Interviewer: The target is a BON domain-containing protein from Myxococcia: MMHLDRPYEFDDDEARTRLRALADYWHAKHGIAATWTEDEVTLSGRVKGVKFEGRVQIGGGHVKAEVKAGFLAEKLGGRHYVQRKLDDYLDPAKTIEALQARVPR

The starting antibody Fv is: VH: QVQLVESGGGVVQPGRSLRLSCAASGFYVDYFKMHWVRQAPGKGLEWVALIRPILDKKYYADSVKGRFTISRDNSKNTVYLQVNTLRAEDTALYYCAREAYRSVRPRGIWFDYWGQGTLVTVSS VL: QSVLTQPPSVSAAPGQMVTISCSGSSSNIGKYGASWYQHLPGTAPKLLIYDDSKRPSGIPDRFSGSKSGTSVTLGITGLQTGDEADYYCGTAEKGLKRMVFGGGTKLTVL

The two are predicted to dock like this:
């Protein structure tokens, strides 16, 4: 089980929107499903046959993620991948327009 | 090239209904807080309604609560305002506005893009 | 009655300076950032100032904003005839669930 905590300085609504863009990216790339509440998104799916489950809490200037992935995914640097995606999508230099455009409709 | 274009206004009798549309381009409406703001003849700006992204929570001015409904069709990239049980005081130019995302400092609401408005005239 | 109070009109000569006040309360301007809009008849409102004092790209620095307590002020220097418009302040209330505007100020450039 991976645990990540990424602070942000913009408001919580912007953080939710940025995580929505990341969830949409993961849905397009891997078929990962996202279920939203006000302060939480639950992620689930399979990547190359390996079950993936994530619970992400948003609030108080922090994104806190608990990710349950297969043993091999954790060994192959899955933590670093998730950290890089959070850093990319929560980077205030990236606009919402730019992030959403990564998955054209 | 963010653009907002309102439509659906017209002249109607009291008690009737209209659906106003706000077609957006250059961004996806379901990623932004979207608002309606109106201006009655000779009056100032009045905020009307808000729809938030993700869970689609909706908020209304007291003057329209229970009569107006804000909604969104993501496949058409369009925000709507259903205006029911129209009264003479609802006569106004109706603007669609996009709430800007803000820096990390003070929290607030401001609109970085507006449409040109669609006119609703309630006349008997 | 508007939640935010503005003078109904102000006037000054070309080249002069004018200020427009906007008075609110501790539950709005005292708590949330304020914005200013220029509204030329027949056009959409235009954001001049956000977060009390910041200018969007494309707004000249002769437009300025400031906050003191529960009031904000728009300053316009080097007045031009094209500045003749209605000016509105706005801010949030109720945990960002609601937006409120001042009643507007008509600027006349004489």
């Amino acid at each position: 089980m991976m645990h990540l905590d990424r602070p942000y300085e913009f408001d919580d609504d912007e953080a939710r929107t940025r995580l929505r863009a990341l969830a949409d990216y993961w849905h397009a790339k891997h078929g990962i499903a996202a279920t939203w509440t006000e302060d939480e998104v639950t992620l689930s799916g399979r990547v190359k046959g390996v079950k993936f489950e994530g619970r992400v809490q948003i609030g108080g200037g922090h994104v806190k993620a608990e990710v349950k992935a297969g043993f091999l995914a954790e060994k192959l640097g899955g933590r670093h991948y998730v950290q890089r995606k959070l850093d990319d999508y929560l980077d205030p230099a990236k606009t919402i327009e730019a992030l959403q455009a990564r998955v054209p409709r | 090239q963010v653009q907002l274009v309102e439509s659906g206004g017209g002249v109607v009798q009291p008690g009737r209904s209209l659906r106003l549309s706000c077609a957006a381009s250059g961004f996806y409406v379901d990623y932004f807080k979207m608002h309606w703001v109106r201006q009655a003849p000779g009056k100032g700006l009045e905020w009307v309604a808000l729809i938030r992204p993700i869970l689609d929570k909706k908020y209304y001015a007291d003057s329209v609560k229970g009569r107006f409904t804000i909604s969104r069709d993501n496949s058409k990239n369009t925000v709507y305002l259903q205006v029911n049980t129209l009264r003479a005081e609802d006569t106004a130019l109706y603007y669609c506005a996009r709430e800007a995302y803000r820096s990390v400092r003070p929290r607030g609401i401001w609109f970085d893009y507006w449409g040109q408005g669609t006119l609703v005239t309630v006349s008997s | 009655q508007s939640v935010l109070t503005q003078p109904p009109s102000v006037s000054a000569a070309p080249g002069q300076m004018v200020t427009i006040s906007c008075s609110g309360s501790s539950s709005n301007i005292g708590k949330y950032g304020a914005s200013w809009y220029q509204h030329l008849p027949g056009t959409a409102p235009k954001l001049l100032i956000y977060d009390d004092s910041k200018r969007p790209s494309g707004i000249p620095d002769r437009f300025s904003g400031s906050k003191s307590g529960t009031s904000v002020t728009l300053g316009i220097t080097g007045l031009q005839t094209g500045d003749e418009a209605d000016y509105y302040c706005g801010t949030a209330e109720k945990g960002l669930k609601r937006m409120v505007f001042g009643g507007g100020t008509k600027l006349t450039v004489l």

Designer: All structures and binding effects here are computed predictions that only experiments could confirm.

Interviewer: Numbering sequentially along each chain, what does VH F27->P/I54->K/V104->I do?

Designer: VH F27 grazes target E97 and Q100, VH I54 rests against target R16, R20 and W36, and VH V104 meets target E9. The variant is predicted to impair binding severely, with no reliable pose. Lysine beside two arginines may be repelled, though the other mutations could contribute.

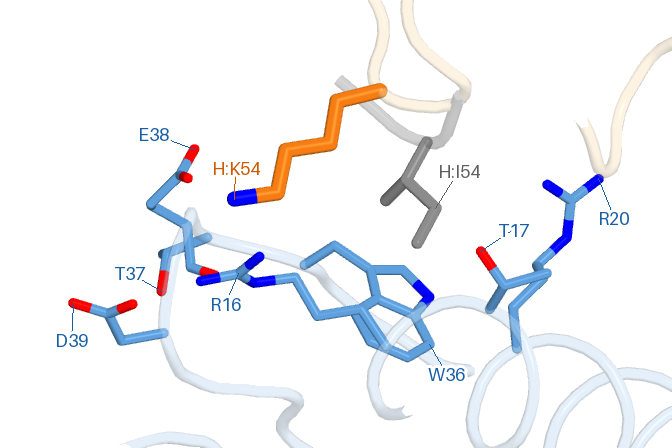
VH I54->K overlaid on the earlier pose near target R16, R20 and W36, with the old side chain gray, the new orange and the target blue. Only one of the repeated predictions is pictured each time, with dashes for its possible hydrogen bonds; the text counts only contacts that most of the models share.

Interviewer: What about VH Y31->Q/F32->A/Y101->R?

Designer: All three rings touch target I96, and VH Y31 also covers target T17, R20, A21 and Q100 and hydrogen-bonds to D24. Replacing them is expected to hurt badly. No convincing complex forms, plausibly because these helices favor broad aromatic surfaces.

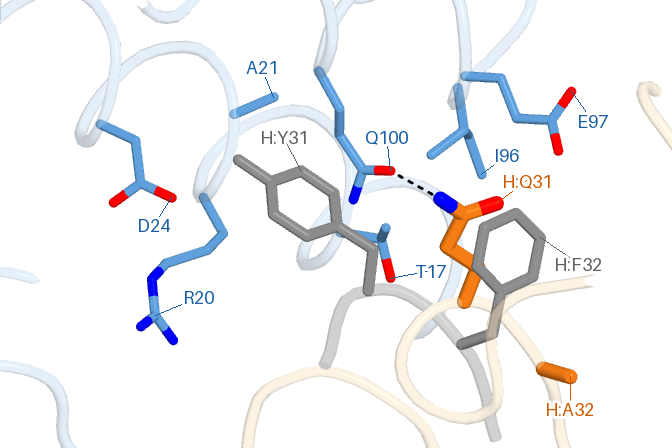
VH Y31->Q/F32->A with target R20, D24, I96 and E97.

Interviewer: And VH Y28->R/R52->K/I54->V/R105->K?

Designer: VH Y28 lies against target Q100 and R105. VH R52 pairs with target D13 but sits near positive R16, which VH I54 touches. VH R105 has no lasting contact. This is predicted to improve binding and becomes the running best.

VH K52 keeps the salt bridge without crowding target R16, and VH V54 preserves the packing. VH R28 makes a backbone hydrogen bond to target Q100, despite nearby positive R105, and VH K105 bonds backbone to backbone with target E9. Less repulsion at target R16 and these new bonds may share the credit.

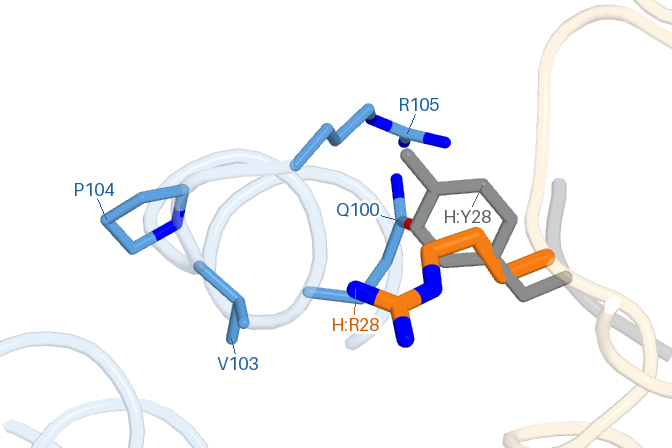
VH Y28->R with target Q100, V103 and R105.

Interviewer: From there, how does VH D30->S/L55->I/R98->G/Y101->N fare?

Designer: VH D30 sits near the similarly charged target D24, and VH L55 covers target R16 and W36 through E38. VH R98 pairs with target E97, while VH Y101 touches target E14 and I96. The set is expected to hurt greatly. VH I55 keeps its packing and VH N101 hydrogen-bonds to target E14 and E97. However, the E97 salt bridge disappears, as does one between VH K33 and target D13, which probably outweighs the gains.

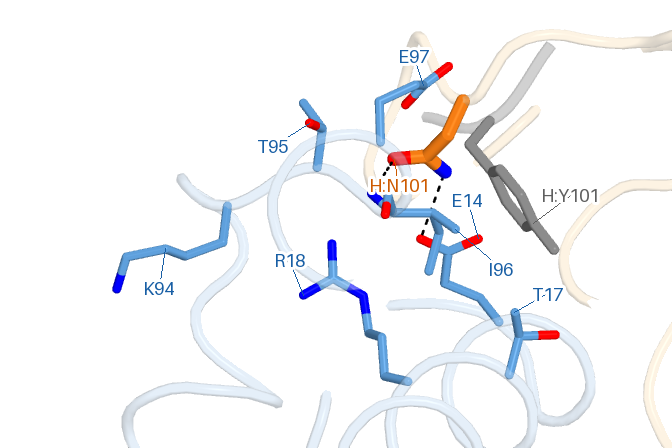
VH Y101->N with target E14, I96 and E97.

Interviewer: What happens with VH R28->I/Y31->I/P106->R?

Designer: VH R28 and Y31 hydrogen-bond to target Q100 and D24 respectively, and VH P106 leans on target D11. The variant is predicted to impair binding. Both bonds go, VH I31 shifts toward target I96 and E97, and VH R106 finds no steady partner. A new salt bridge from VH R102 to target D11 apparently cannot compensate.

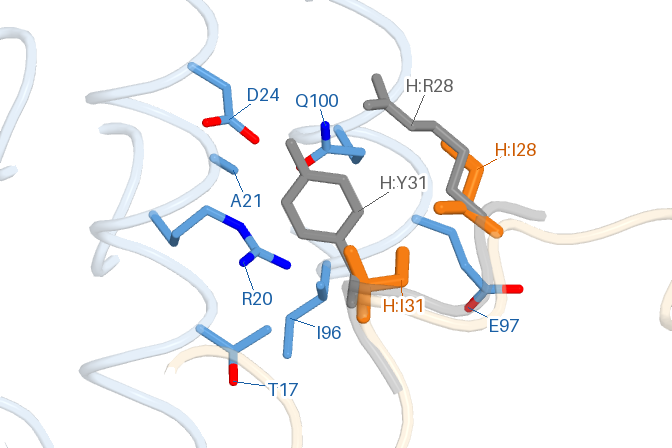
VH Y31->I/R28->I with target R20, D24, I96 and Q100.

Interviewer: And VH K57->R/S103->F?

Designer: VH K57 pairs with target E38, while VH S103 skims target F10 and P92. These mutations are expected to hurt sharply, leaving no dependable pose. The charge is conserved, so phenylalanine's bulk or arginine's different shape may be responsible.

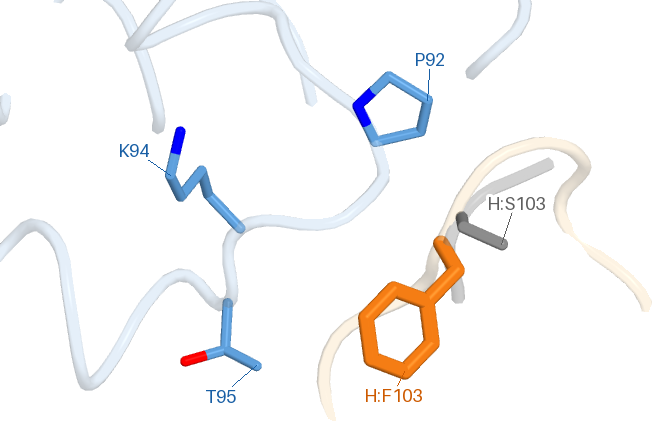
VH S103->F with target P92, K94 and T95.

Interviewer: How about VH L55->N/R98->S/Y101->I/P106->G?

Designer: In order, the original residues contact the target's W36 patch, E97, E14 with I96, and D11. The combination is predicted to impair binding heavily, and its placement is uncertain. Losing a charge pair and packing while loosening CDR-H3 could explain that.

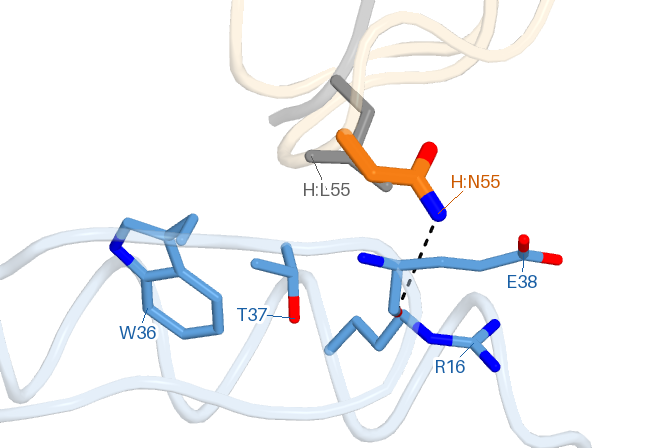
VH L55->N with target R16, W36, T37 and E38.

Interviewer: What comes of VH F32->M/K33->I/K52->E/L55->H?

Designer: Both lysines form salt bridges with target D13. VH F32 meets target I96 and E97, and VH L55 lies along the target's W36 strand. This is expected to hurt severely. No credible pose emerges, perhaps because target D13 loses both positive partners and faces a glutamate.

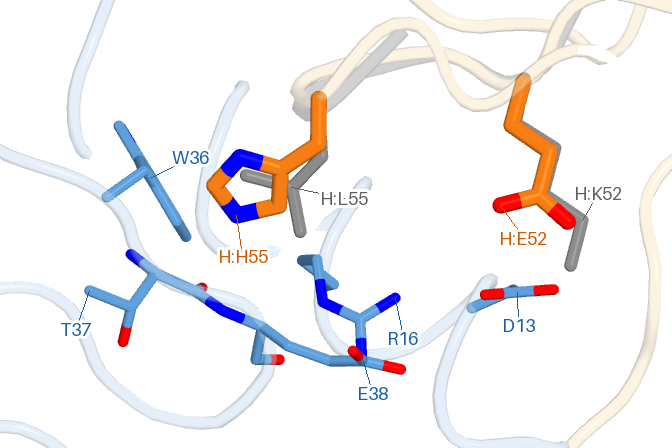
VH L55->H/K52->E overlaid on the earlier pose near target D13, R16 and W36.

Interviewer: And VH Y31->Q/R98->V?

Designer: VH Y31 spans the target helix from T17 to D24, and VH R98 pairs with target E97. Changing both is predicted to impair binding greatly, without a settled pose. Glutamine presumably cannot replace the ring's packing, and valine offers no charge.

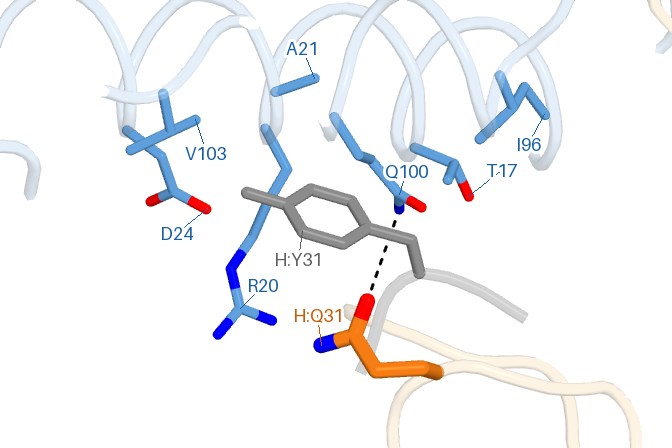
VH Y31->Q with target T17, R20, A21 and D24.

Interviewer: What of VH R98->H/R102->K?

Designer: VH R98 holds that same salt bridge, whereas VH R102 only brushes target E14. The pair is expected to hurt badly, and no trustworthy complex results. Histidine, shorter and mostly neutral, probably partners target E97 poorly, although its effect is not isolated.

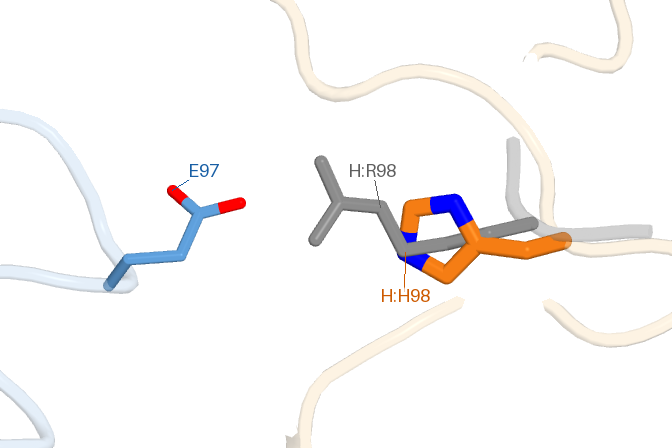
VH R98->H with target E97.

Interviewer: How does VH Y31->H/L55->V compare?

Designer: VH Y31 reaches target D24, and VH L55 covers the target's W36 patch. The variant is predicted to impair binding strongly. Its pose is unresolved, but the shorter side chains may fail to reach across those surfaces.

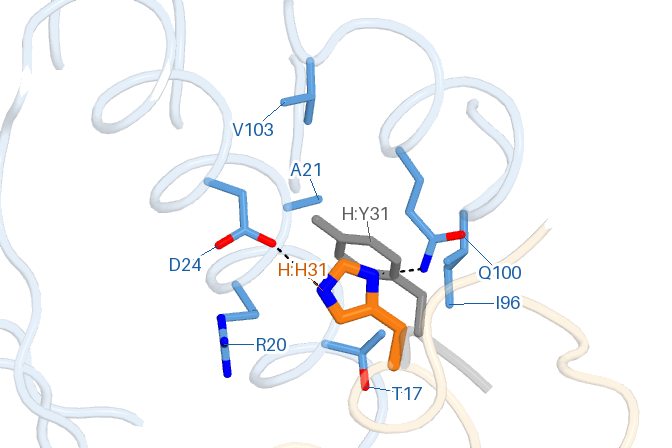
VH Y31->H with target T17, R20, D24 and Q100.

Interviewer: And VH E99->Q/V104->R?

Designer: VH E99 has no stable target contact, and VH V104 grazes target E9 and F10. This is expected to help, and both mutations join the running best. VH Q99 still lacks a partner and VH R104 only brushes target E9, so contacts do not explain the gain. A more positive loop may suit the acidic surface nearby.

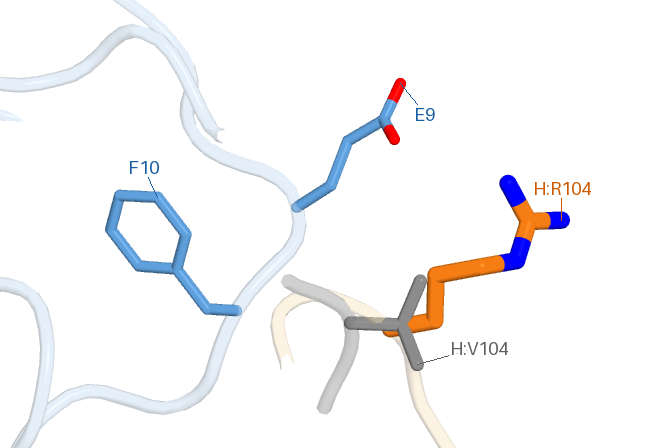
VH V104->R with target E9 and F10.

Interviewer: What does VH R28->A/Y101->L do?

Designer: VH R28 now lies along target Q100, V103 and R105, hydrogen-bonding to the first two. VH Y101 touches target E14 and I96 and bonds to T17. The mutations are predicted to impair binding severely, leaving no clear pose. Neither new side chain can hydrogen-bond, which likely matters.

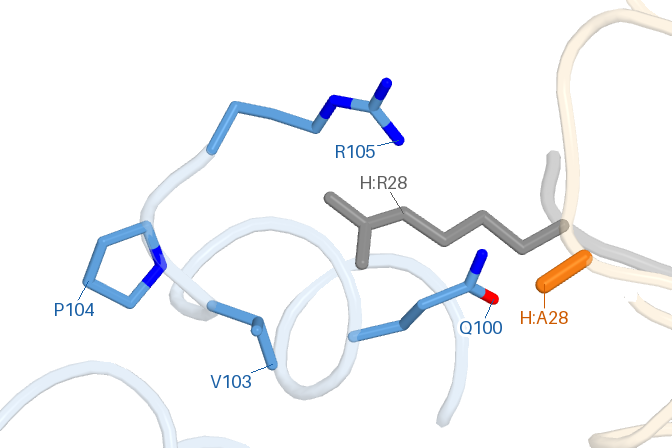
VH R28->A with target Q100, V103 and R105.

Interviewer: And VH D30->N/R107->G with VL L96->Q?

Designer: In the running best, VH D30 pairs with target R20, while the other two lack steady contacts. The variant is predicted to improve binding and is carried forward. VH N30 lightly touches target D24, VH G107 and VL Q96 skim target D11, and VH S103 loses packing against target P92. These contacts explain little, though removing a negative charge near target D24 might offset the lost salt bridge.

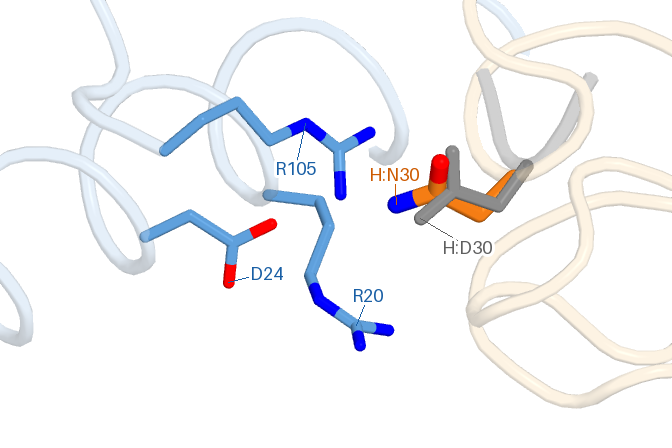
VH D30->N with target R20, D24 and R105.

Interviewer: How about VH K52->T/P53->Y/R102->A/R104->S?

Designer: VH K52 pairs with target D13, while the others brush target T17, E14, and E9 with F10, respectively. This is expected to hurt greatly, with no reliable placement. Stripping positive charges opposite an acidic stretch is a plausible cause, as is tyrosine's bulk.

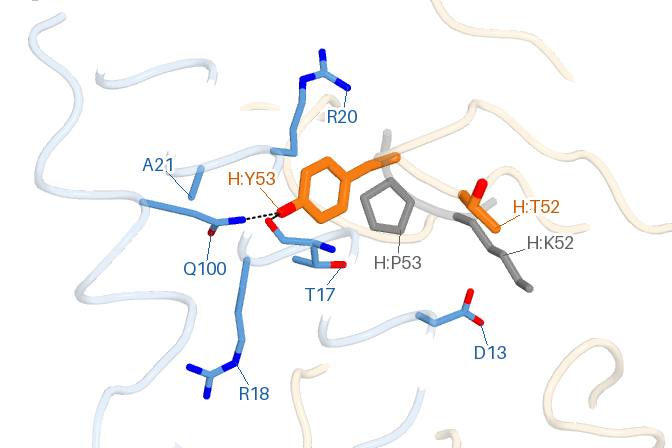
VH P53->Y/K52->T with target D13, T17 and R20.

Interviewer: And VH K52->N/Y101->I/S103->F?

Designer: VH K52 holds target D13, VH Y101 engages target E14, T17 and I96, and VH S103 grazes target F10, E14 and P92. Together the mutations are predicted to impair binding sharply. No convincing pose remains, possibly reflecting a lost salt bridge, a lost hydrogen bond and crowding.

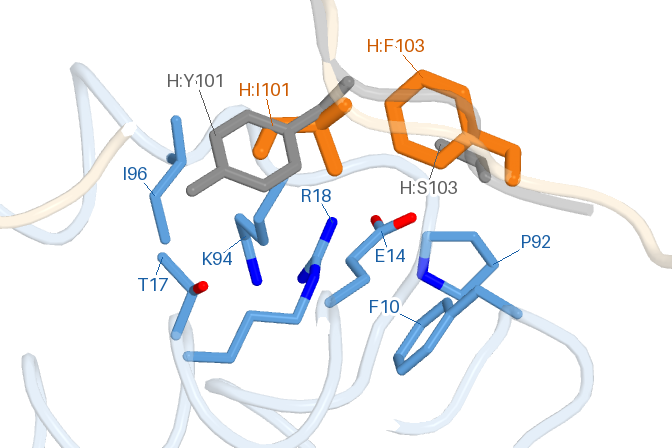
VH S103->F/Y101->I with target E14, T17, P92 and I96.

Interviewer: Which design is best overall?

Designer: The one combining VH Y28->R/D30->N/R52->K/I54->V/E99->Q/V104->R/R105->K/R107->G with VL L96->Q, a set predicted to improve binding greatly over the start: VH: QVQLVESGGGVVQPGRSLRLSCAASGFRVNYFKMHWVRQAPGKGLEWVALIKPVLDKKYYADSVKGRFTISRDNSKNTVYLQVNTLRAEDTALYYCARQAYRSRKPGGIWFDYWGQGTLVTVSS VL: QSVLTQPPSVSAAPGQMVTISCSGSSSNIGKYGASWYQHLPGTAPKLLIYDDSKRPSGIPDRFSGSKSGTSVTLGITGLQTGDEADYYCGTAEKGQKRMVFGGGTKLTVL

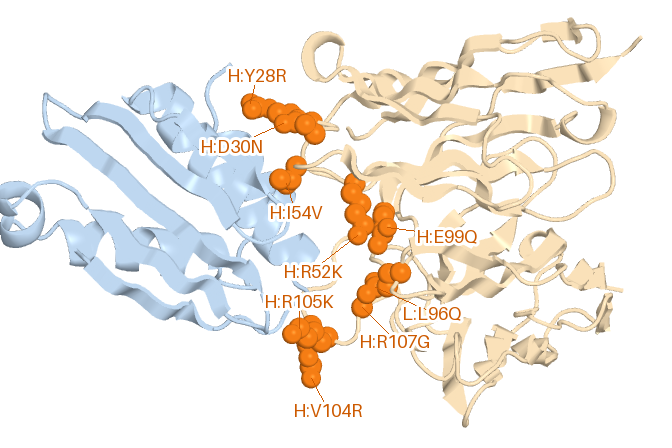
The final complex, with the target pale blue, the binder pale orange and side chains differing from the start as orange spheres.

Interviewer: What does this target want from a binder?

Designer: The predictions favor positive side chains facing its acids: VH K33 and K52 at target D13, VH K57 at target E38, and VH R98 at target E97. They favor aromatic VH Y31, F32 and Y101 against the helices, with the tyrosines hydrogen-bonding to target D24 and T17. Aliphatic VH V54 and L55 cover the target's W36 patch, VH R28 bonds to target Q100 and V103, and VH K105 holds target E9 through the backbone.

They disfavor removing those positive charges or rings, adding bulk at VH 53 or 103, and placing lysine at VH 54. Because every variant combines mutations, each preference for a single position remains an inference.